Side-chain chemistry of a nanobody interface with an actinomycete nitroreductase

This site on a nitroreductase from Actinomycetes poses a mixed chemical problem. A binder must cover nonpolar side chains on a helix and neighbouring strands, while accommodating positive charges and loop backbone groups that need polar partners once water is displaced. The structures and binding effects described here are all predicted by computation, with no experimental measurement.

Target sequence: MDWSRENAEQYMSSGGTEGTEMKGKPVVLLTTVGAKTGKLRKTPLMRVEHNGQYAIVASLGGAPKHPVWYHNVVKNPRVELQDGTVTGDYDAREVFGDEKAQWWERAVAAWPDYADYQQKTDREIPVFVLTPVG

Starting nanobody sequence: QVQLVESGGGSVQAGGSLRLSCAASGYTSYIIAMAWFRQAPGKGDERVAVIFKEPGFTNYADSVKGRFTISQDNAKNTVYLQMNSLKPEDTALYYCASAEDDDDDDYKHNWGQGTQVTVSS

The predicted pose of the binder on its target:
Amino acid sequence: MDWSRENAEQYMSSGGTEGTEMKGKPVVLLTTVGAKTGKLRKTPLMRVEHNGQYAIVASLGGAPKHPVWYHNVVKNPRVELQDGTVTGDYDAREVFGDEKAQWWERAVAAWPDYADYQQKTDREIPVFVLTPVG
Amino acid sequence: QVQLVESGGGSVQAGGSLRLSCAASGYTSYIIAMAWFRQAPGKGDERVAVIFKEPGFTNYADSVKGRFTISQDNAKNTVYLQMNSLKPEDTALYYCASAEDDDDDDYKHNWGQGTQVTVSS
């Protein structure tokens, strides 16, 4: 049960850099409140940052349904994000239209596979923008 | 439901190499990570290596860093463990696990039956 969570916690313990350097792409660690249980769920995601805001992309590799963390964020949009050694609280807002298109371009620049994931599914992959709290 | 089948185990002399495979079948679209564990005689389970499907990063136990490499072939829903510079201490039953995203707030884990690796002096 906890081995994926242990790896997310190991990422945090290493200062957020060692595991991510192996693929050449930086990652962030998202913490959401479970919509059903209230337990914290930690999810490593590709780092997509612009001017102090982040995007989180609910791609789940192009799976037919949204990842569970999408539903957690919809229910409780206050999330925690760890970027490297810095952890903070953010308010998540799902984006659409032109704003989504801009963030989608940034996401694809960070991880080109996002474009392939969208082709694999009929669902429109959601994007949230995270704005720092305080 | 996800089923995991390991292969590639066997006997090898110290210093040798083996490549393990773990093929996933069933509802694999929701797998977020796969891992290799090992259990040596009389010892508890050790997580050897993990790979996350997205964003594709890996972690290793200190005991195997620099010698083992986990990789994935997403088209085949298969992960591999390339084991180089094997030592007698690497002798163990190697088994894979998956973590999948589902309706529960916790991840669901599935376990393979394992493949034996024996490293002789």
């Amino acid at each position: 049960m906890d081995w994926s969570r242990e790896n997310a916690e190991q990422y945090m313990s290493s200062g957020g850099t060692e595991g991510t350097e192996m693929k050449g792409k930086p990652v962030v660690l998202l913490t959401t409140v479970g919509a059903k249980t209230g337990k914290l769920r930690k999810t490593p995601l590709m780092r997509v940052e612009h001017n102090g805001q982040y995007a989180i992309v609910a791609s789940l590799g192009g799976a037919p349904k949204h990842p569970v963390w999408y539903h957690n964020v919809v229910k409780n949009p206050r999330v925690e994000l760890q970027d490297g050694t810095v952890t903070g609280d953010y308010d998540a807002r799902e984006v659409f239209g032109d704003e989504k298109a801009q963030w989608w371009e940034r996401a694809v620049a960070a991880w080109p596979d996002y474009a392939d994931y969208q082709q694999k599914t009929d669902r429109e992959i959601p994007v949230f923008v995270l704005t720092p709290v305080g | 439901q996800v089923q995991l089948v390991e292969s590639g185990g066997g006997s090898v002399q110290a210093g040798g190499s083996l490549r393990l495979s773990c093929a996933a079948s069933g509802y694999t679209s929701y797998i977020i990570a796969m891992a290799w564990f090992r259990q040596a005689p009389g010892k508890g389970d050790e997580r050897v290596a993990v790979i996350f499907k997205e964003p594709g990063f890996t972690n290793y136990a200190d005991s195997v860093k620099g010698r083992f490499t986990i990789s994935q072939d997403n088209a085949k829903n298969t992960v591999y463990l390339q084991m180089n510079s094997l030592k007698p201490e690497d002798t163990a039953l190697y088994y894979c696990a998956s973590a999948e995203d589902d309706d529960d707030d916790d991840y669901k884990h599935n376990w393979g039956q394992g493949t034996q690796v024996t490293v002789s002096s």

Numbering is sequential along each chain and follows no antibody scheme. Initially, the binder's CDR1 loop lies against target Leu60 and Ala63, CDR2 covers Val27, Pro44 and Met46, and CDR3 forms a salt bridge with Arg41. Several binder residues surround target Trp3 on the N-terminal helix. Each trial mutates the baseline, meaning the best binder so far.

Trial 1 puts leucine in place of both Ile32 and Phe57, and predicted affinity increases. Position 32 grazes target Leu60 before and after. At position 57, leucine keeps target Val27 and exchanges Gly19 for Thr20 and Lys25, so an aliphatic side chain may fit this edge better than a flat ring, although neither mutation is tested alone. Both enter the baseline.

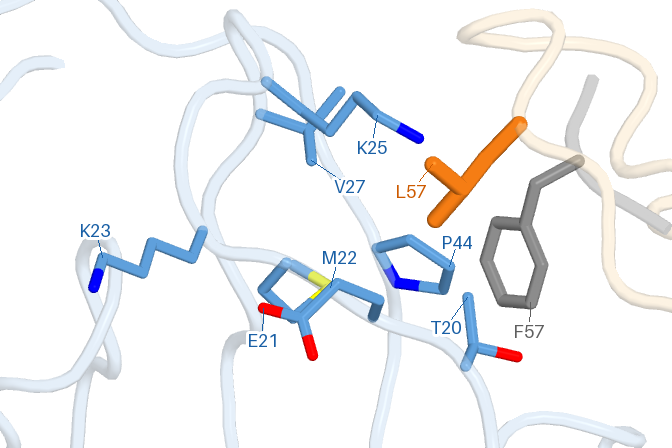
Leucine (new side chain, orange) in place of binder Phe57 (old, gray), with target residues (blue) including Thr20, Lys25 and Val27. The close-ups each come from a single predicted structure, whose polar contacts are dashed; the description keeps to bonds found in a majority of the models.

With proline in place of Val50 and glycine in place of Ala97, trial 2 sharply decreases predicted affinity. In the baseline, these residues now rest against target Tyr11 and Met12, respectively. Proline instead meets Trp3 and Asn7, while glycine only brushes Trp3. Lost nonpolar packing may contribute, as may the unusual backbone preferences of both replacements. Neither is kept.

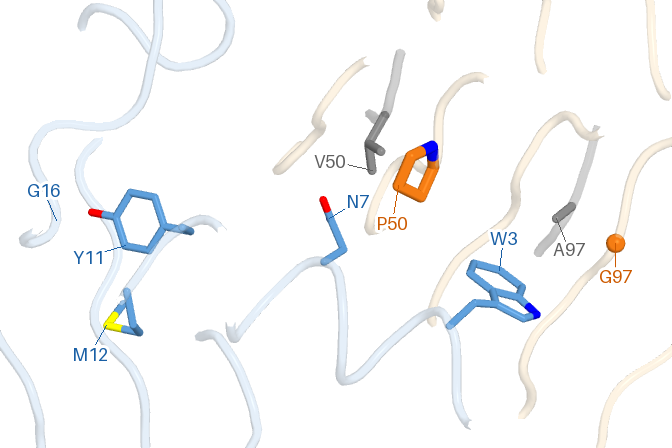
Proline and glycine in place of binder Val50 and Ala97, with target Trp3, Asn7, Tyr11 and Met12.

Trial 3 has valine in place of Ser98, and predicted affinity decreases. Serine's marginal contact with target Met12 gives way to an equally marginal one with Trp3, so the added hydrocarbon finds little to cover. Contacts gained elsewhere leave the decrease unexplained, and serine stays.

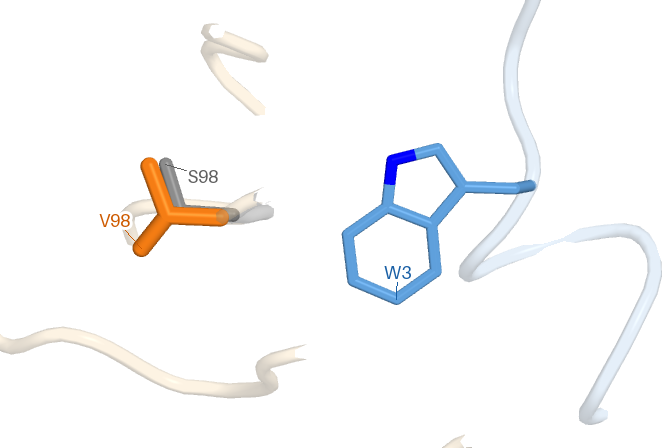
Valine in place of binder Ser98 near target Trp3, with the old binder superimposed on the new pose.

In trial 4, tyrosine in place of Asp101 and alanine in place of Asp104 bring a large decrease in predicted affinity. Asp101 pairs with target Arg41 and hydrogen bonds to the Val68 backbone, while Asp104 bonds to the backbone of target Ala35 and Lys36. Tyrosine merely skims Arg41 and Lys42, alanine has no steady partner, and the pose shifts. Removing both polar attachments probably loosens CDR3. The baseline stands.

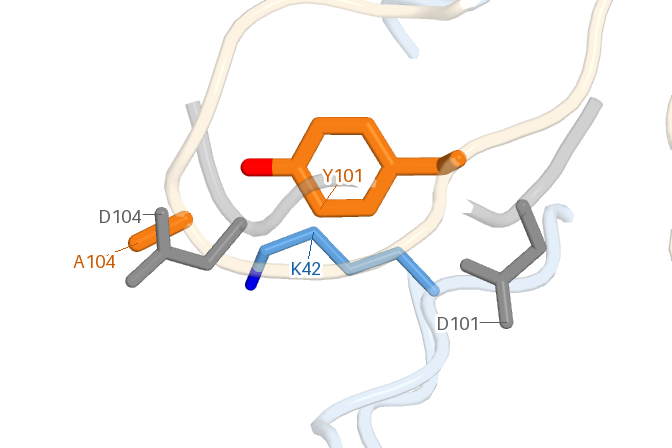
Tyrosine and alanine in place of binder Asp101 and Asp104 near target Lys42, with the old binder overlaid on the new pose.

Trial 5 combines phenylalanine in place of Tyr30 with serine in place of Phe52. Predicted affinity decreases. The ring at position 30 retains target Leu60, Ala63 and Lys65 and adds Pro64. Serine gives up the packing of Phe52 against target Gly16, Thr17 and Pro44, scarcely reaching Asn7. That lost coverage is a plausible cost, but either mutation could be responsible, and both are dropped.

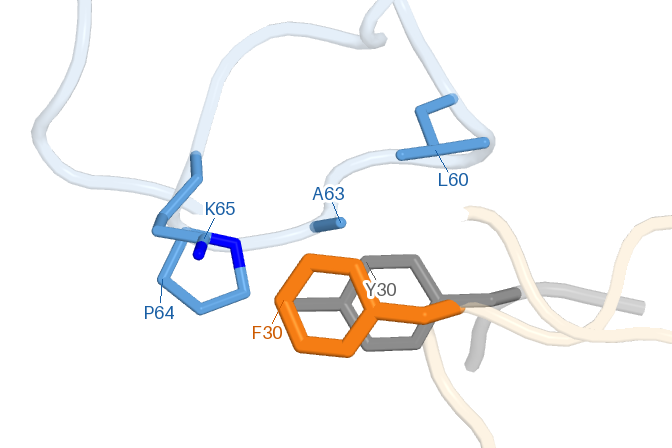
Phenylalanine in place of binder Tyr30, with target Leu60, Ala63, Pro64 and Lys65.

Glutamine in place of Asp101 and glutamate in place of Asp104, in trial 6, leave predicted affinity essentially unchanged. Glutamine loses the salt bridge to target Arg41 but hydrogen bonds to the backbone of His66 and Val68. Glutamate loses the bonds to target Ala35 and Lys36. Meanwhile, binder Asp106 takes over the pairing with Arg41, suggesting that this acidic loop can redistribute its polar contacts. The baseline is retained.

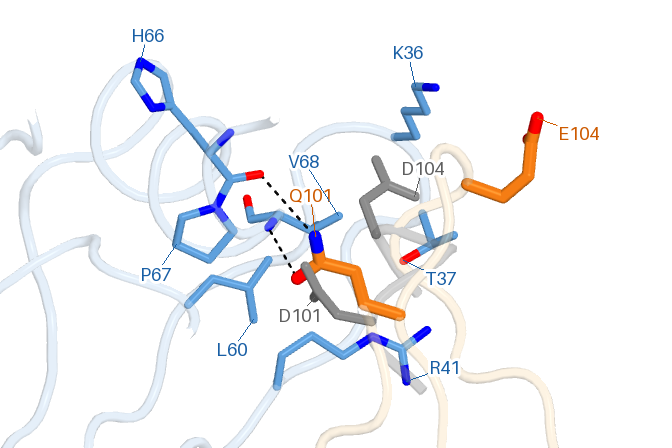
Glutamine and glutamate in place of binder Asp101 and Asp104, with target Lys36, Arg41, His66 and Val68.

Trial 7 introduces isoleucine in place of Phe52 and leucine in place of Asp103, and predicted affinity decreases. Isoleucine makes only glancing contact with target Ala8 and Pro44, apparently a poor substitute for the ring's broad face. Leucine reaches target Val68, but its backbone no longer bonds to Arg41. The two effects cannot be separated, and neither mutation is adopted.

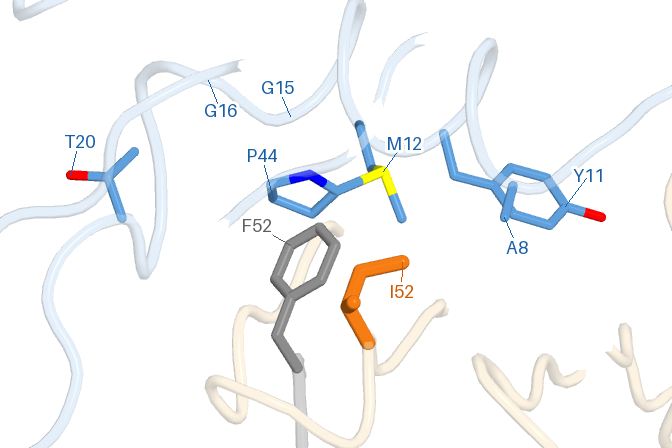
Isoleucine in place of binder Phe52, with target Ala8, Gly16 and Pro44.

Trial 8, with aspartate in place of Ala99 and serine in place of Asp106, greatly decreases predicted affinity. Position 99 goes from light contact with target Met12 to packing against Trp3 and Ser4, with a hydrogen bond to the latter. Position 106 leaves target Ser13 and only grazes Arg41. The new bond may not repay the cost of stripping water from a carboxylate, though the serine could also matter. Both are discarded.

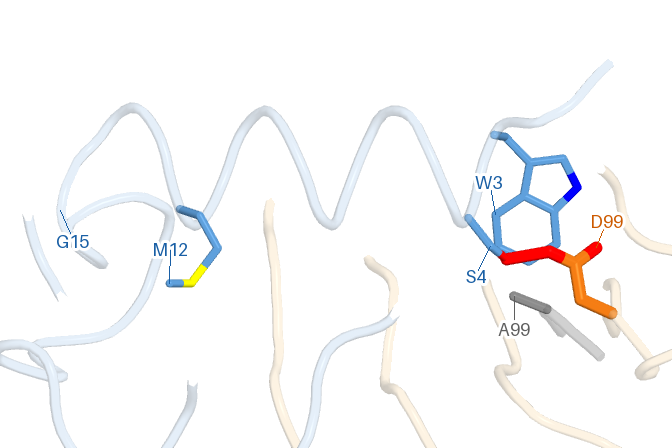
Aspartate in place of binder Ala99, with target Trp3, Ser4 and Met12.

When trial 9 puts isoleucine in place of Pro55, predicted affinity increases. Isoleucine preserves proline's contacts with target Val27, Pro44 and Met46 and adds Leu45, suggesting that its branched hydrocarbon fills this nonpolar strand surface more fully. The adjacent binder Glu54 also gains packing against target Leu60 and Gly61. Ile55 joins the baseline.

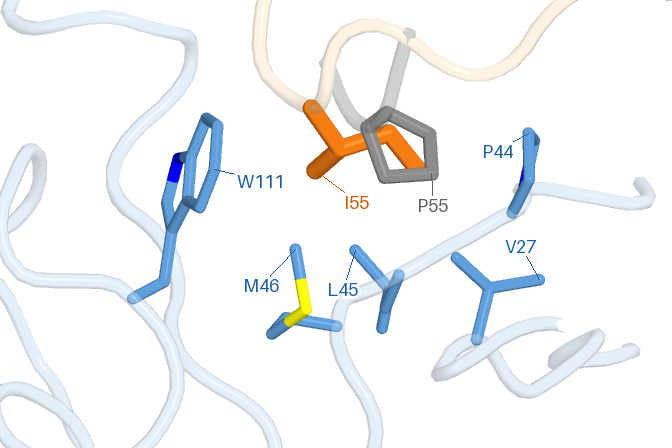
Isoleucine in place of binder Pro55, with target Val27, Pro44, Leu45 and Met46.

Methionine in place of Ile55, in trial 10, produces a steep decrease in predicted affinity. It keeps target Pro44, Leu45 and Met46 but trades Val27 for Met22. The pose shifts, and binder Phe37 loses target Ala8, Tyr11 and Met12. Hydrophobicity alone thus seems insufficient, with a compact shape fitting better than a long, flexible one. Isoleucine remains.

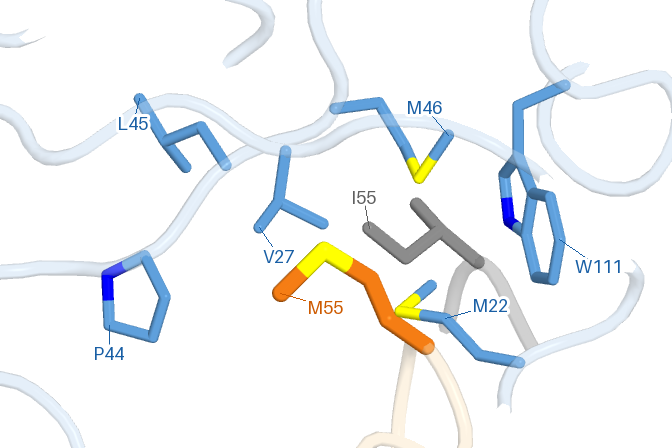
Methionine in place of binder Ile55, with target Met22, Val27, Pro44 and Met46.

Trial 11 pairs isoleucine in place of Ser98 with threonine in place of Asp104, and predicted affinity decreases markedly. Position 98 still brushes target Met12, and position 104 keeps the backbone bond to Arg41 that it makes in this baseline. These local contacts do not explain the result, although other binder residues lose packing against target Tyr11, Gly15 and Thr17. The pair is set aside.

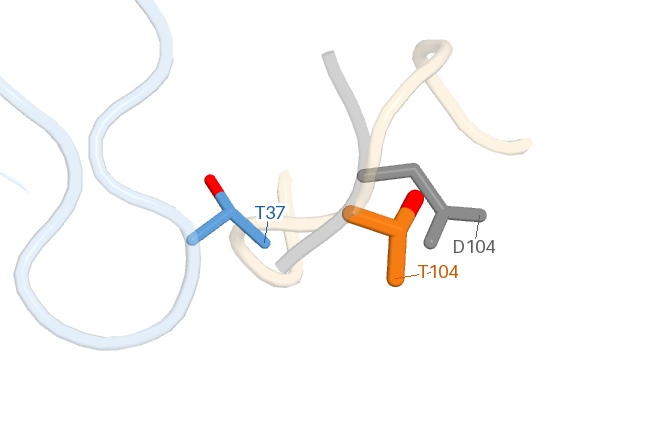
Threonine in place of binder Asp104 near target Thr37, with the old binder superimposed on the new pose.

With glutamate in place of Thr58, trial 12 shows no appreciable change in predicted affinity. Either residue hydrogen bonds to target Lys25 through its own backbone, which probably explains the tolerance. The added charge forms no salt bridge, and the baseline keeps threonine.

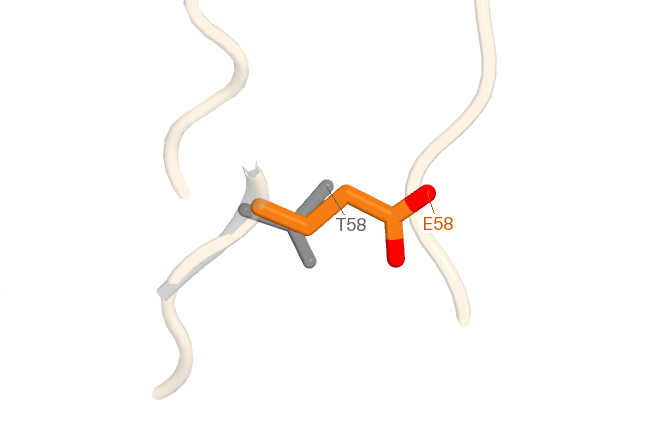
Glutamate in place of binder Thr58, with no target residue near enough to be drawn.

Trial 13 brings tyrosine in place of Phe52 and tryptophan in place of Ala97. Predicted affinity increases. Tyrosine holds target Pro44 but loses Gly16 and Thr17. Where alanine meets only target Met12, the broad indole spans Ala8, Tyr11 and Met12, plausibly shielding a nonpolar face of the helix from water. Binder Phe37 moves from those residues to target Ser4 and Asn7, and binder Leu32 gains contact with Met12. Both mutations are carried forward.

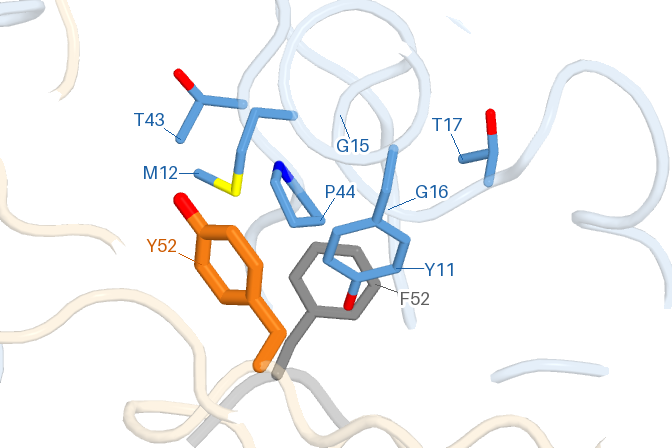
Tyrosine in place of binder Phe52, with target Tyr11, Met12, Gly16, Thr17 and Pro44.

In trial 14, proline in place of Tyr107 strongly decreases predicted affinity. Tyrosine lies against both target Met12 and Arg41, linking helix and strand, whereas proline reaches only Arg41. Binder framework contacts with target Ser4 and Asn7 also disappear. The ring's reach probably matters, and proline may additionally constrain CDR3. Tyrosine is retained.

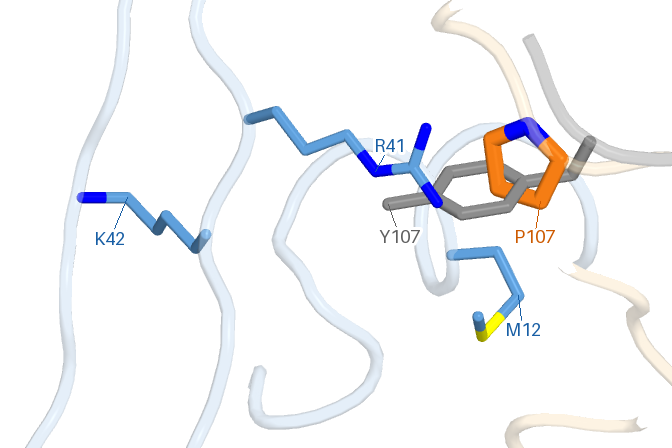
Proline in place of binder Tyr107, with target Met12, Arg41 and Lys42.

Trial 15 restores alanine in place of Trp97, and the decrease in predicted affinity is large. Packing across target Ala8, Tyr11 and Met12 is replaced by contact with Trp3, and the binder changes pose. Because binder Tyr52 is still present, this trial isolates the importance of the tryptophan, which stays in the baseline.

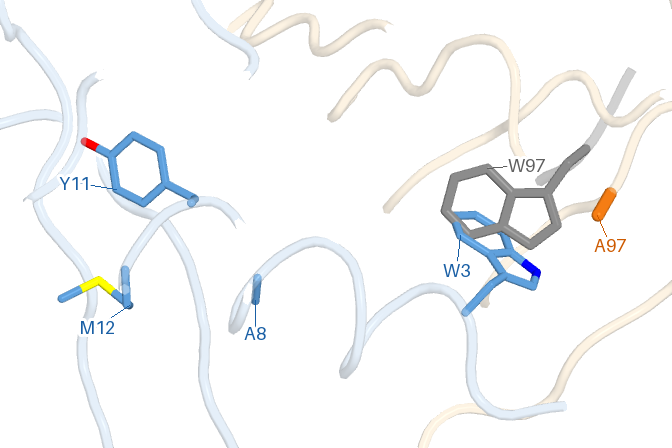
Alanine in place of binder Trp97, with target Trp3, Ala8, Tyr11 and Met12.

Trial 16 puts phenylalanine in place of Tyr30, this time alone, and predicted affinity decreases sharply. Both rings contact target Leu60, Gly61 and Ala63. Binder Glu54 loses a backbone hydrogen bond to target Trp111, but other contacts are gained, and the contacts offer no clear reason why the hydroxyl matters. The result cautions against blaming trial 5 solely on its serine. Tyr30 is kept.

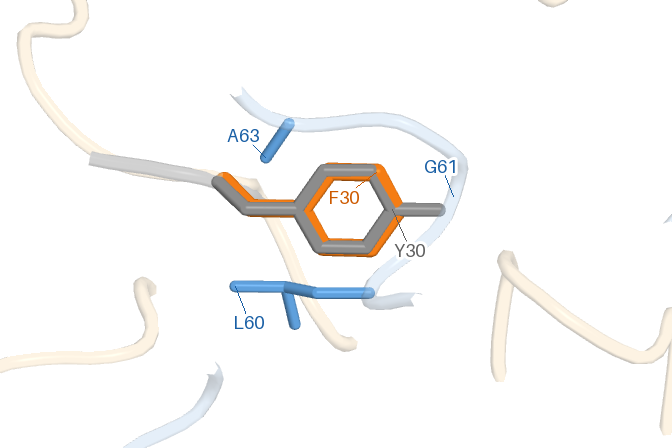
Phenylalanine in place of binder Tyr30, with target Leu60, Gly61 and Ala63.

The best design overall comes from trial 13 and carries the new residues Leu32, Tyr52, Ile55, Leu57 and Trp97. Its predicted affinity is far higher than that of the starting nanobody, and its interface is modelled with confidence.

Final sequence: QVQLVESGGGSVQAGGSLRLSCAASGYTSYILAMAWFRQAPGKGDERVAVIYKEIGLTNYADSVKGRFTISQDNAKNTVYLQMNSLKPEDTALYYCWSAEDDDDDDYKHNWGQGTQVTVSS

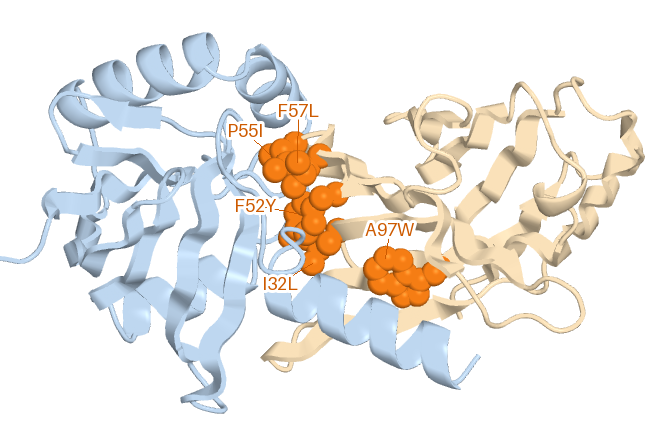
The whole final complex, with the target pale blue, the binder pale orange and side chains that differ from the start as orange spheres.

Against this target, the predictions favor closely fitted nonpolar side chains on two surfaces. On the helix face of target Ala8, Tyr11 and Met12, they favor tryptophan at binder position 97, supported by Tyr107 reaching from target Met12 to Arg41. On the strand patch of target Val27, Pro44 and Met46, they favor isoleucine at position 55. Tyrosine is preferred at position 30, beside target Leu60, and an aromatic ring appears useful at 52, although that evidence comes only from paired mutations.

Around these surfaces, the favored design supplies polar partners. Binder Asp101 pairs with target Arg41, while the unmutated Glu54 hydrogen bonds to target Ser59 and the adjoining backbone. The predictions tolerate glutamate at 58 and the polar pair of glutamine and glutamate at 101 and 104. They argue against tyrosine and alanine at those two positions, methionine at 55, a small residue at 97, phenylalanine at 30 and proline at 107. More tentatively, they disfavor proline at 50, branched hydrophobic residues at 98 and a negative charge at 99.